Scientist: What surface does the binder cover on this target, the ribonuclease P protein component from Deferribacter?

Colleague: It covers a patch where strands and helices lie together, mixing aromatic and aliphatic side chains with charged ones. The structures and outcomes we discuss are all computed predictions, untested by experiment.

Scientist: The target's sequence is: MKFTFKKYERIRKKKEFEHVFSSGRWLNSKYVDICYAFGQSRKAGFIVSKKISKKAVIRNKVKRKLREIYRLNKHSLPDNLQLIIVAKKGVDKLKYSDLENEIKTLFNYISDKID

The binder is a nanobody, and it starts as: QVQLVESGGGLVQSGDSLRLSCTASGRSISFYDMGWYRQAPGKRRELVADISTLGLLLYADSVKGRFTISRDNTKDTVYLQMNSLKPEDTAVYYCNASDKSLLKNYWGKGTQVTVSS

Structure prediction before any mutation:
Amino acid sequence: MKFTFKKYERIRKKKEFEHVFSSGRWLNSKYVDICYAFGQSRKAGFIVSKKISKKAVIRNKVKRKLREIYRLNKHSLPDNLQLIIVAKKGVDKLKYSDLENEIKTLFNYISDKID
Amino acid sequence: QVQLVESGGGLVQSGDSLRLSCTASGRSISFYDMGWYRQAPGKRRELVADISTLGLLLYADSVKGRFTISRDNTKDTVYLQMNSLKPEDTAVYYCNASDKSLLKNYWGKGTQVTVSS
Repeated sequence: MKFTFKKYERIRKKKEFEHVFSSGRWLNSKYVDICYAFGQSRKAGFIVSKKISKKAVIRNKVKRKLREIYRLNKHSLPDNLQLIIVAKKGVDKLKYSDLENEIKTLFNYISDKID
Repeated sequence: QVQLVESGGGLVQSGDSLRLSCTASGRSISFYDMGWYRQAPGKRRELVADISTLGLLLYADSVKGRFTISRDNTKDTVYLQMNSLKPEDTAVYYCNASDKSLLKNYWGKGTQVTVSS
């Protein structure tokens, strides 16, 4: 079982984001929202807007936390799930463990549907 | 707590139509996103169709244009109209009620659909 997050697993192109947003289902939570859809392969994308912080250093730190949480927990999700995690206000002040627990709860809810 | 009972499954020939029903009791389906999932032997359960509390539709690519999900909140019933059935549609079909606020899924016991060639 590999915990890597390789280039082919990343949602990078504008069309890929638009596909998930237009065909997916939203889960709203306290510090993140998740949009997920089913496709051919495992993919993930992460959005941290300037509404979270005007400082790029802070936004990049949040994005790295989200990627790390996804990378370590992605095998709890179906192998054909495509998702986008969208950061919400306050996430930059949240402990990693609390952010991880919030995201894992959402992942468990999604995976129950397929299992 | 909601309880779900599926009906309408059976054995049909390729090209036939079937209509599945899922009747809820214990709580109104108006509180839930409602969906149909299916599981063939040796495969994981997969999404077939979902309809949100607001009527937003989601279909698996494999059934688009052939299957239609609908809900009737006054009868606490959700339907799956399955047209142009194929042997690949053979599976147990499960009704799902999803409470997004509690992050809980409720499932029926399933109804068998078998499509012969």

We number each chain sequentially, without an antibody scheme. The first trial puts phenylalanine in place of Asn105, in the binder's CDR3 loop. The asparagine lies against the target's Tyr109 and Asp112, and hydrogen-bonds to Asp112, Lys113 and the backbone of Tyr109. What happens?

Colleague: Predicted binding is greatly reduced, and no reliable model of the complex emerges. A phenyl ring cannot make those hydrogen bonds, and it may also crowd the target helix.

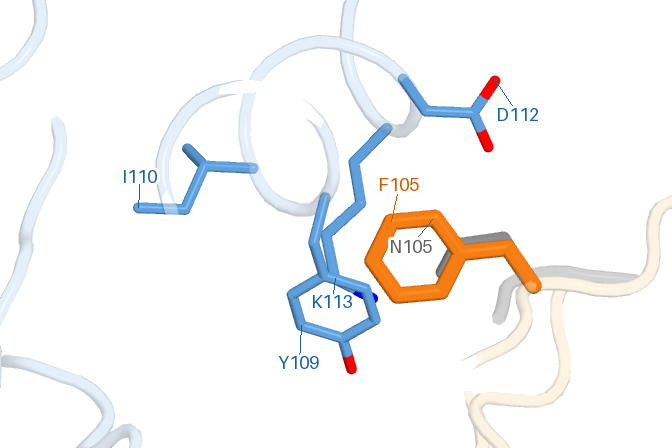
Phenylalanine (orange) in place of Asn105 (gray), laid onto the earlier pose, with target residues Tyr109, Ile110, Asp112 and Lys113 in blue. Dashes in these pictures mark polar contacts in a single prediction; only those that persist from model to model count as bonds in the text.

Scientist: What about arginine in place of Ile51, a CDR2 residue that only grazes the target's Arg25?

Colleague: That sharply reduces predicted binding and leaves the binder's placement uncertain. So faint a contact explains little, though a positive charge near Arg25 or a disturbed loop could be responsible.

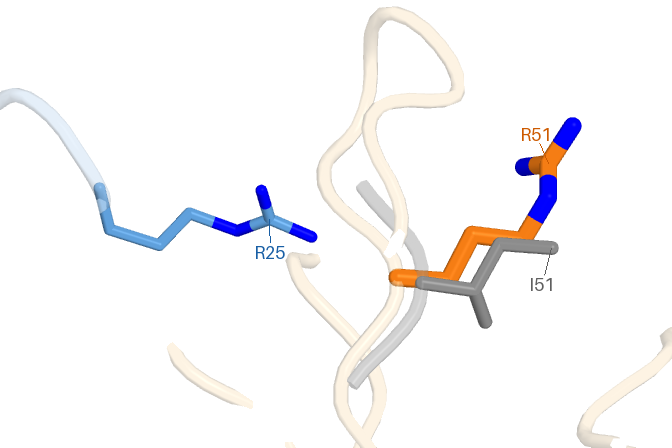
Arginine in place of Ile51, overlaid on the earlier pose with the target's Arg25.

Scientist: Also in CDR2, Leu58 rests against the target's Arg25. How does phenylalanine in place of Leu58 fare?

Colleague: Predicted binding is essentially unchanged, so the swap is not kept. The ring rests on Arg25 too, apparently adding little, while the binder's Asn105 loses its hydrogen bond to the target's Lys113.

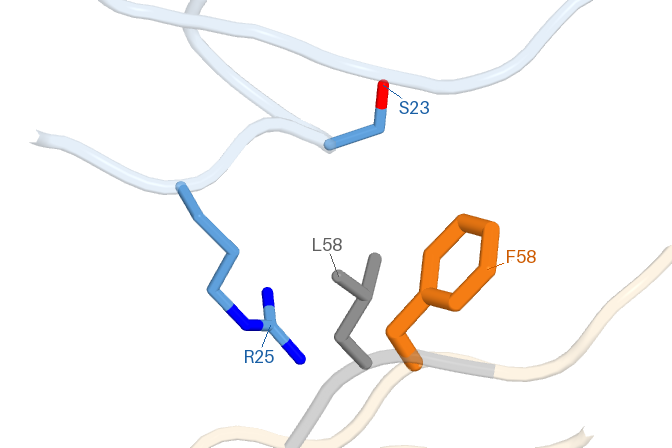
Phenylalanine in place of Leu58, with the target's Ser23 and Arg25.

Scientist: And tyrosine in place of Asp99, in CDR3? The aspartate hardly reaches the target's Tyr109.

Colleague: There is a large reduction in predicted binding, with no dependable pose. The contacts don't account for it; perhaps the aspartate helps shape the loop.

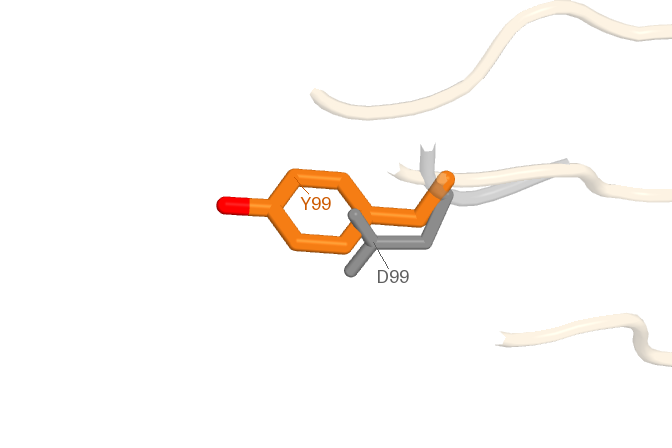
Tyrosine in place of Asp99, laid onto the earlier pose, with no target residue near enough to draw.

Scientist: Asp50 in CDR2 forms a salt bridge with the target's Arg25. What does glutamine in place of Asp50 do?

Colleague: It leaves predicted binding much reduced, and the complex cannot be modelled with confidence. Glutamine can hydrogen-bond but is neutral, which suggests that the negative charge facing Arg25 matters.

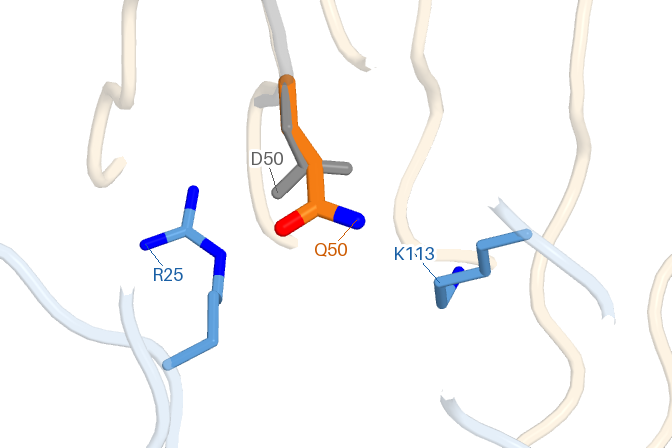
Glutamine in place of Asp50, overlaid on the earlier pose with the target's Arg25 and Lys113.

Scientist: Next is lysine in place of Ser98, a CDR3 residue that hydrogen-bonds to the target's Lys113.

Colleague: Predicted binding is heavily reduced. There is no trustworthy pose to inspect, but a long, positive side chain would probably both crowd and repel Lys113.

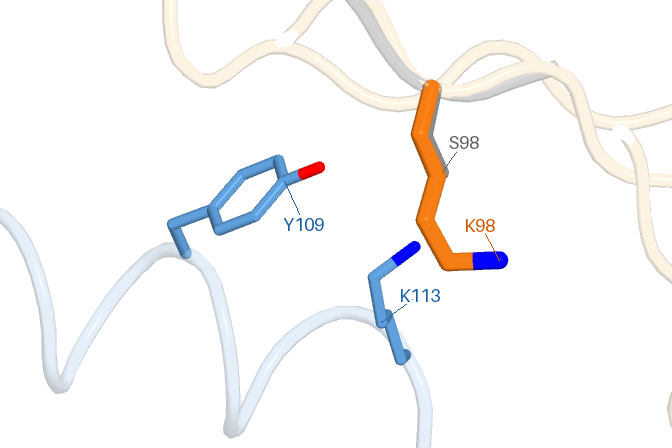
Lysine in place of Ser98, set on the earlier pose with the target's Tyr109 and Lys113.

Scientist: What of arginine in place of Lys104? That CDR3 lysine just brushes the target's Tyr109.

Colleague: The swap leaves predicted binding about unchanged, and the starting sequence remains the best design so far. Arginine keeps the charge and the same marginal contact, which probably explains why little changes.

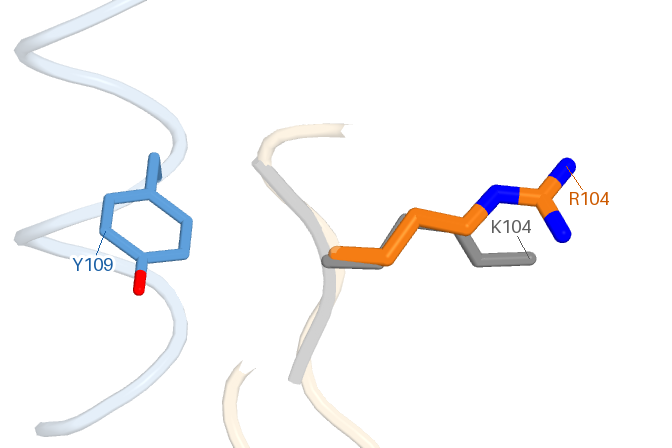
Arginine in place of Lys104, with the target's Tyr109.

Scientist: How about tyrosine in place of Asn105, the binder residue that hydrogen-bonds to the target's Tyr109, Asp112 and Lys113?

Colleague: Predicted binding is greatly reduced, and the binder has no clear placement. Tyrosine has a hydroxyl, but at the far end of a large ring it is unlikely to stand in for the compact amide.

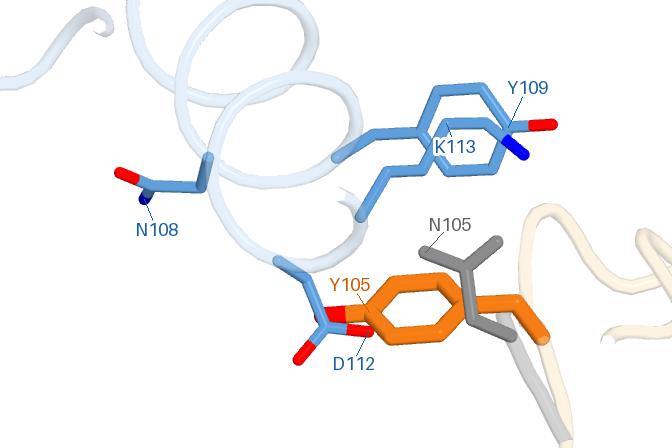
Tyrosine in place of Asn105, laid onto the earlier pose with the target's Asn108, Tyr109, Asp112 and Lys113.

Scientist: Then comes tryptophan in place of Ser98, where the binder's serine hydrogen-bonds to the target's Lys113.

Colleague: The result is a steep reduction in predicted binding, without a reliable structure. The indole is probably too bulky for the space that serine occupies.

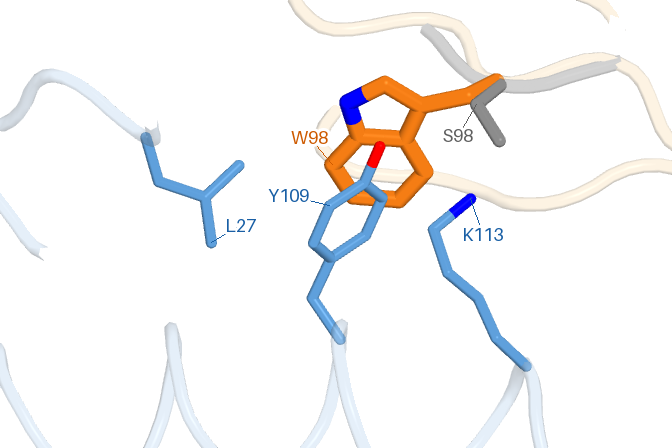
Tryptophan in place of Ser98, overlaid on the earlier pose with the target's Leu27, Tyr109 and Lys113.

Scientist: And methionine in place of Leu58, the CDR2 leucine lying against the target's Arg25?

Colleague: Predicted binding is greatly improved, and this becomes the best design so far. Methionine keeps the Arg25 contact and also lies against the target's Gly24, Ala37 and Phe38. Elsewhere, the binder's Ser52 now meets Arg25, and its Asp61 hydrogen-bonds to the target's Gln40. A flexible, unbranched side chain seems to follow this surface more closely than forked leucine or a rigid ring can.

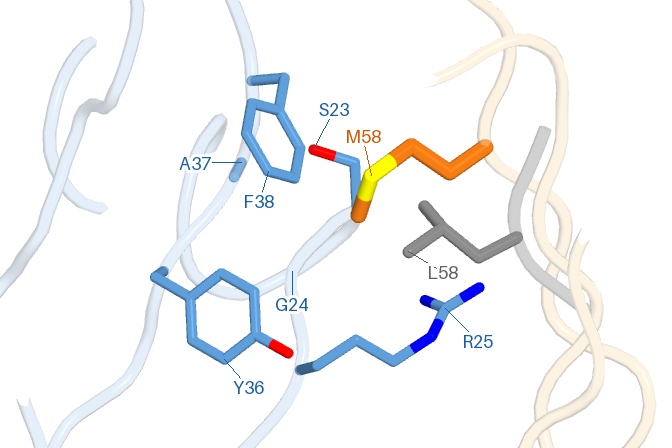
Methionine in place of Leu58, with the target's Gly24, Arg25, Ala37 and Phe38.

Scientist: With Met58 carried forward, the next trial has aspartate in place of Ser98, the binder's hydrogen-bond partner for the target's Lys113. What follows?

Colleague: A large reduction in predicted binding. Aspartate does form a salt bridge with Lys113, and it touches and hydrogen-bonds to the target's Tyr109. But the binder's Met58 loses its packing against the target's Ala37, as does its Asn105 against Tyr109. Fitting a larger, charged group here may shift the binder, and stripping water from that charge may cost more than the bridge repays.

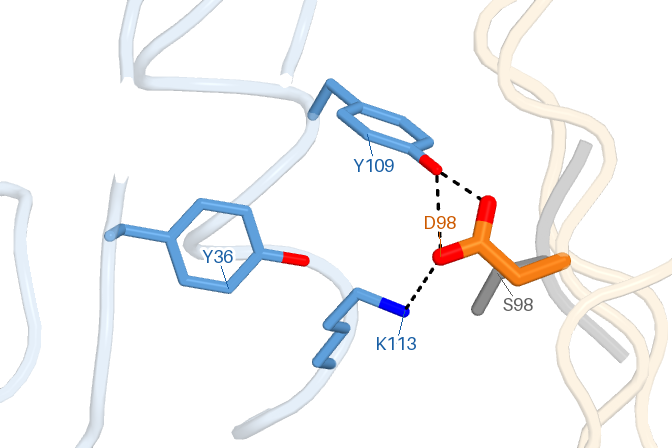
Aspartate in place of Ser98, with the target's Tyr36, Tyr109 and Lys113.

Scientist: Asn96 in CDR3 makes only glancing contact with the target's Lys113. What happens with tyrosine in place of Asn96?

Colleague: Predicted binding is strongly reduced. The ring lies against Lys113, but the binder's framework Arg45 loses its hydrogen bonds to the target backbone at Asp112 and Lys113, and its Met58 leaves the target's Ala37. The added bulk appears to gain a local contact at the expense of the wider fit.

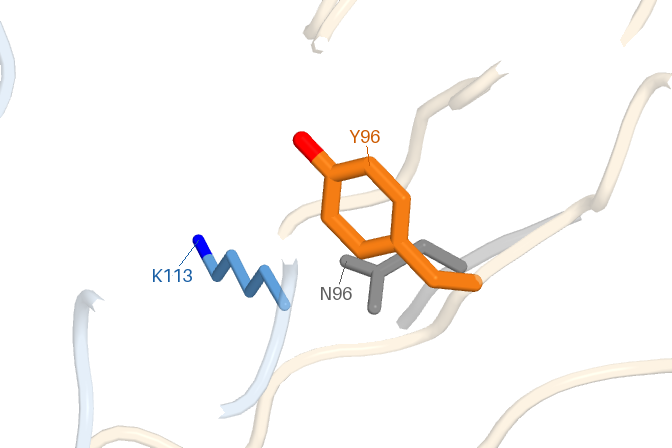
Tyrosine in place of Asn96, with the target's Lys113.

Scientist: What about serine in place of Asn105? The binder's asparagine still sits against the target's Tyr109, bonding to its backbone and to Asp112 and Lys113.

Colleague: That reduces predicted binding by a wide margin. Serine retains only the Asp112 hydrogen bond. The binder's Arg45 also loses its bonds to the backbone of Asp112 and Lys113, and its Ser52 parts from the target's Arg25. Since both small and large replacements do poorly, the position probably needs asparagine's particular reach and hydrogen-bonding pattern.

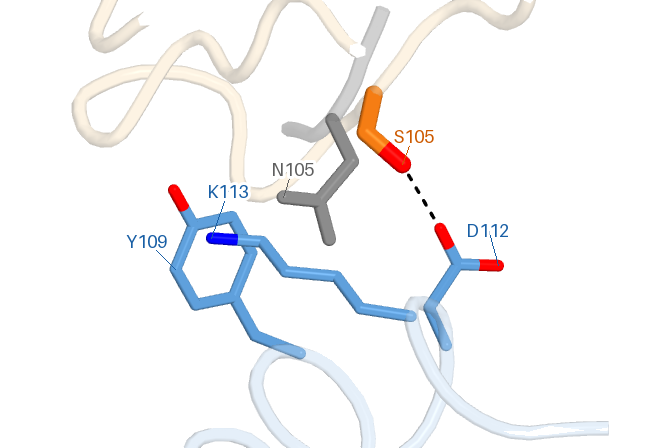
Serine in place of Asn105, with the target's Tyr109, Asp112 and Lys113.

Scientist: Now tyrosine in place of Asn105 comes up in the Met58 design, replacing the same links to the target helix. How does it fare?

Colleague: Predicted binding is far reduced here too, and no convincing pose is found. The better fit in CDR2 apparently cannot make up for losing this amide.

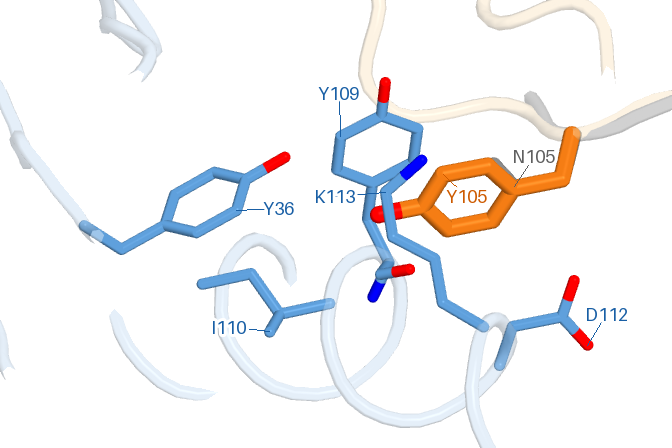
Tyrosine in place of Asn105, set on the earlier pose with the target's Tyr36, Tyr109, Asp112 and Lys113.

Scientist: And tyrosine in place of Ser98, the binder serine that hydrogen-bonds to the target's Lys113?

Colleague: It greatly reduces predicted binding, leaving the arrangement of the complex uncertain. Keeping a hydroxyl is not enough. Lysine, tryptophan, aspartate and tyrosine are all larger than serine, so limited room is a plausible common cause.

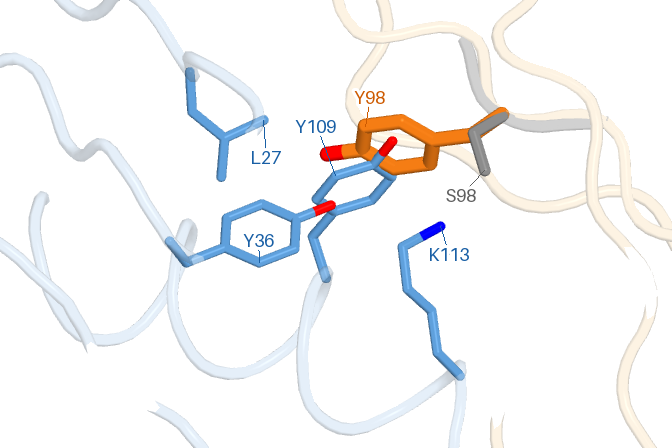
Tyrosine in place of Ser98, laid onto the earlier pose with the target's Leu27, Tyr36, Tyr109 and Lys113.

Scientist: In the best design so far, Lys100 of CDR3 leans on the target's Leu27. What does asparagine in place of Lys100 do?

Colleague: Predicted binding is improved, and the swap is kept alongside Met58. Asparagine still touches Leu27 and adds a hydrogen bond to the target's Tyr109. The short amide probably puts a polar group where that tyrosine can use it.

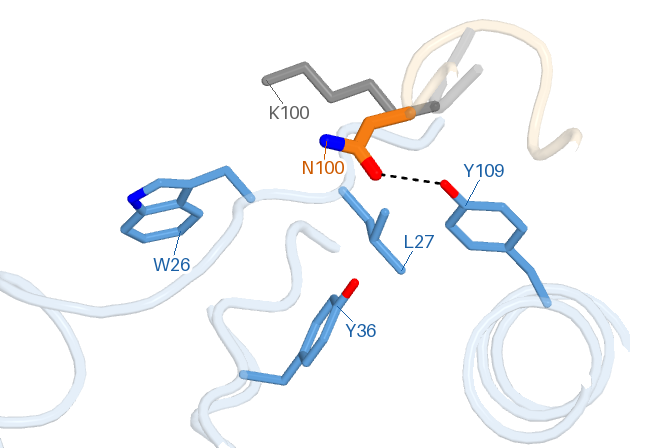
Asparagine in place of Lys100, with the target's Trp26, Leu27, Tyr36 and Tyr109.

Scientist: From that design, what about threonine in place of Ser52, which sits in CDR2 against the target's Arg25?

Colleague: Predicted binding is reduced. Threonine still meets Arg25, and the binder's Arg44 gains contact with the target's Ile114. However, the binder's Asp33 loses a salt bridge to Arg25, and its Met58 and Asp61 no longer pack against the target's Phe38 and Gln40, respectively. The extra methyl group may nudge this part of the interface out of line.

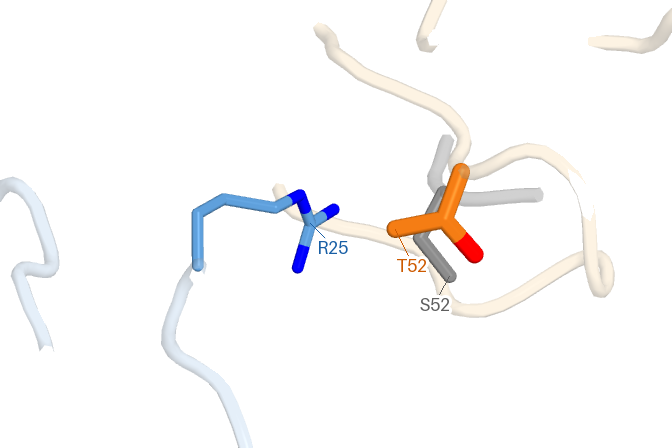
Threonine in place of Ser52, with the target's Arg25.

Scientist: The binder's Met58 spans the target's Gly24, Arg25, Ala37 and Phe38. What happens with leucine in place of Met58, now that Asn100 is present?

Colleague: Going back to leucine reduces predicted binding, so methionine stays. Leucine only skims the target's Ser23, Arg25 and Phe38, and the binder's Asp61 loses its packing against the target's Gln40. That supports the idea that methionine's reach is what helps.

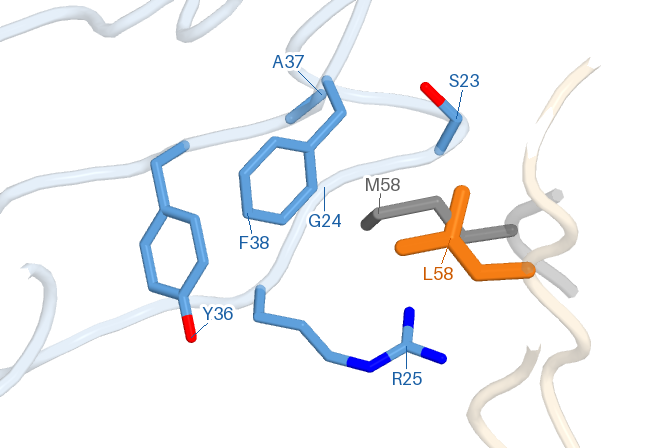
Leucine in place of Met58, with the target's Ser23, Gly24, Arg25, Ala37 and Phe38.

Scientist: And glutamine in place of Asp50 in this design? The binder's aspartate has a salt bridge and a backbone hydrogen bond to the target's Arg25.

Colleague: Predicted binding is sharply reduced, with no reliable pose. As in the starting design, the likely cause is the loss of the charge paired with Arg25.

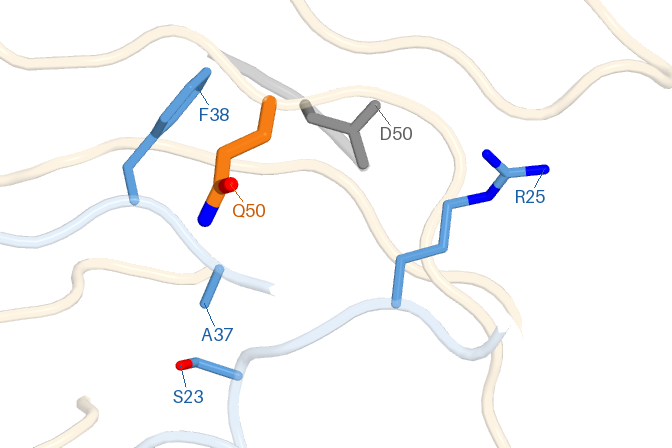
Glutamine in place of Asp50, with the target's Ser23, Arg25, Ala37 and Phe38.

Scientist: Which design comes out best overall?

Colleague: The one with methionine in place of Leu58 and asparagine in place of Lys100. Its predicted binding is greatly improved over the start, and its interface is modelled with confidence. Its sequence is: QVQLVESGGGLVQSGDSLRLSCTASGRSISFYDMGWYRQAPGKRRELVADISTLGLLMYADSVKGRFTISRDNTKDTVYLQMNSLKPEDTAVYYCNASDNSLLKNYWGKGTQVTVSS

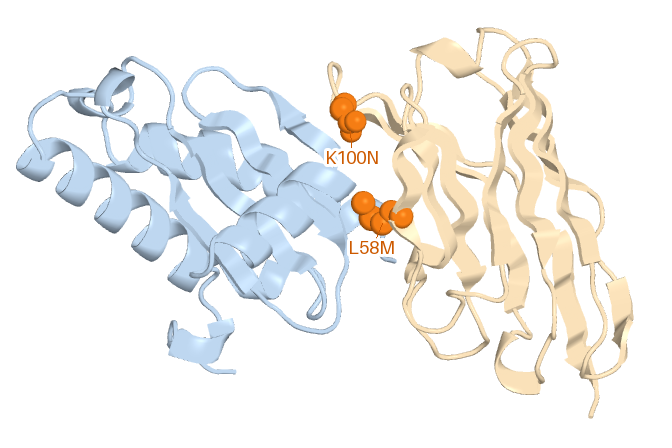
The whole final complex, with the target pale blue, the binder pale orange, and the changed side chains Met58 and Asn100 as orange spheres.

Scientist: So what does this target want from a binder?

Colleague: Around the target's Arg25, the predictions favor negative charge and close packing. The binder's Asp50 and Asp33 supply the charge, though only Asp50 is probed by a swap. Serine suits binder position 52 better than threonine, and flexible methionine at 58 reaches across to the target's Ala37 and Phe38.

Along the target helix bearing Tyr109, Asp112 and Lys113, they favor compact polar side chains in CDR3: Ser98, Asn100 and Asn105. The binder's Leu103 adds hydrophobic contact there. Its framework takes part too, with Arg45 bonding to the target backbone, Tyr37 and Trp107 against the target's Lys113, and Leu47 against the target's Phe38, though no trial varies these residues.

The predictions argue against enlarging the binder's Ser98, exchanging Asn105 for a ring or a serine, neutralizing Asp50, or putting arginine at 51 or tyrosine at 96 or 99. They also show that a new contact, even a salt bridge, can come with lower predicted binding when existing contacts are lost elsewhere.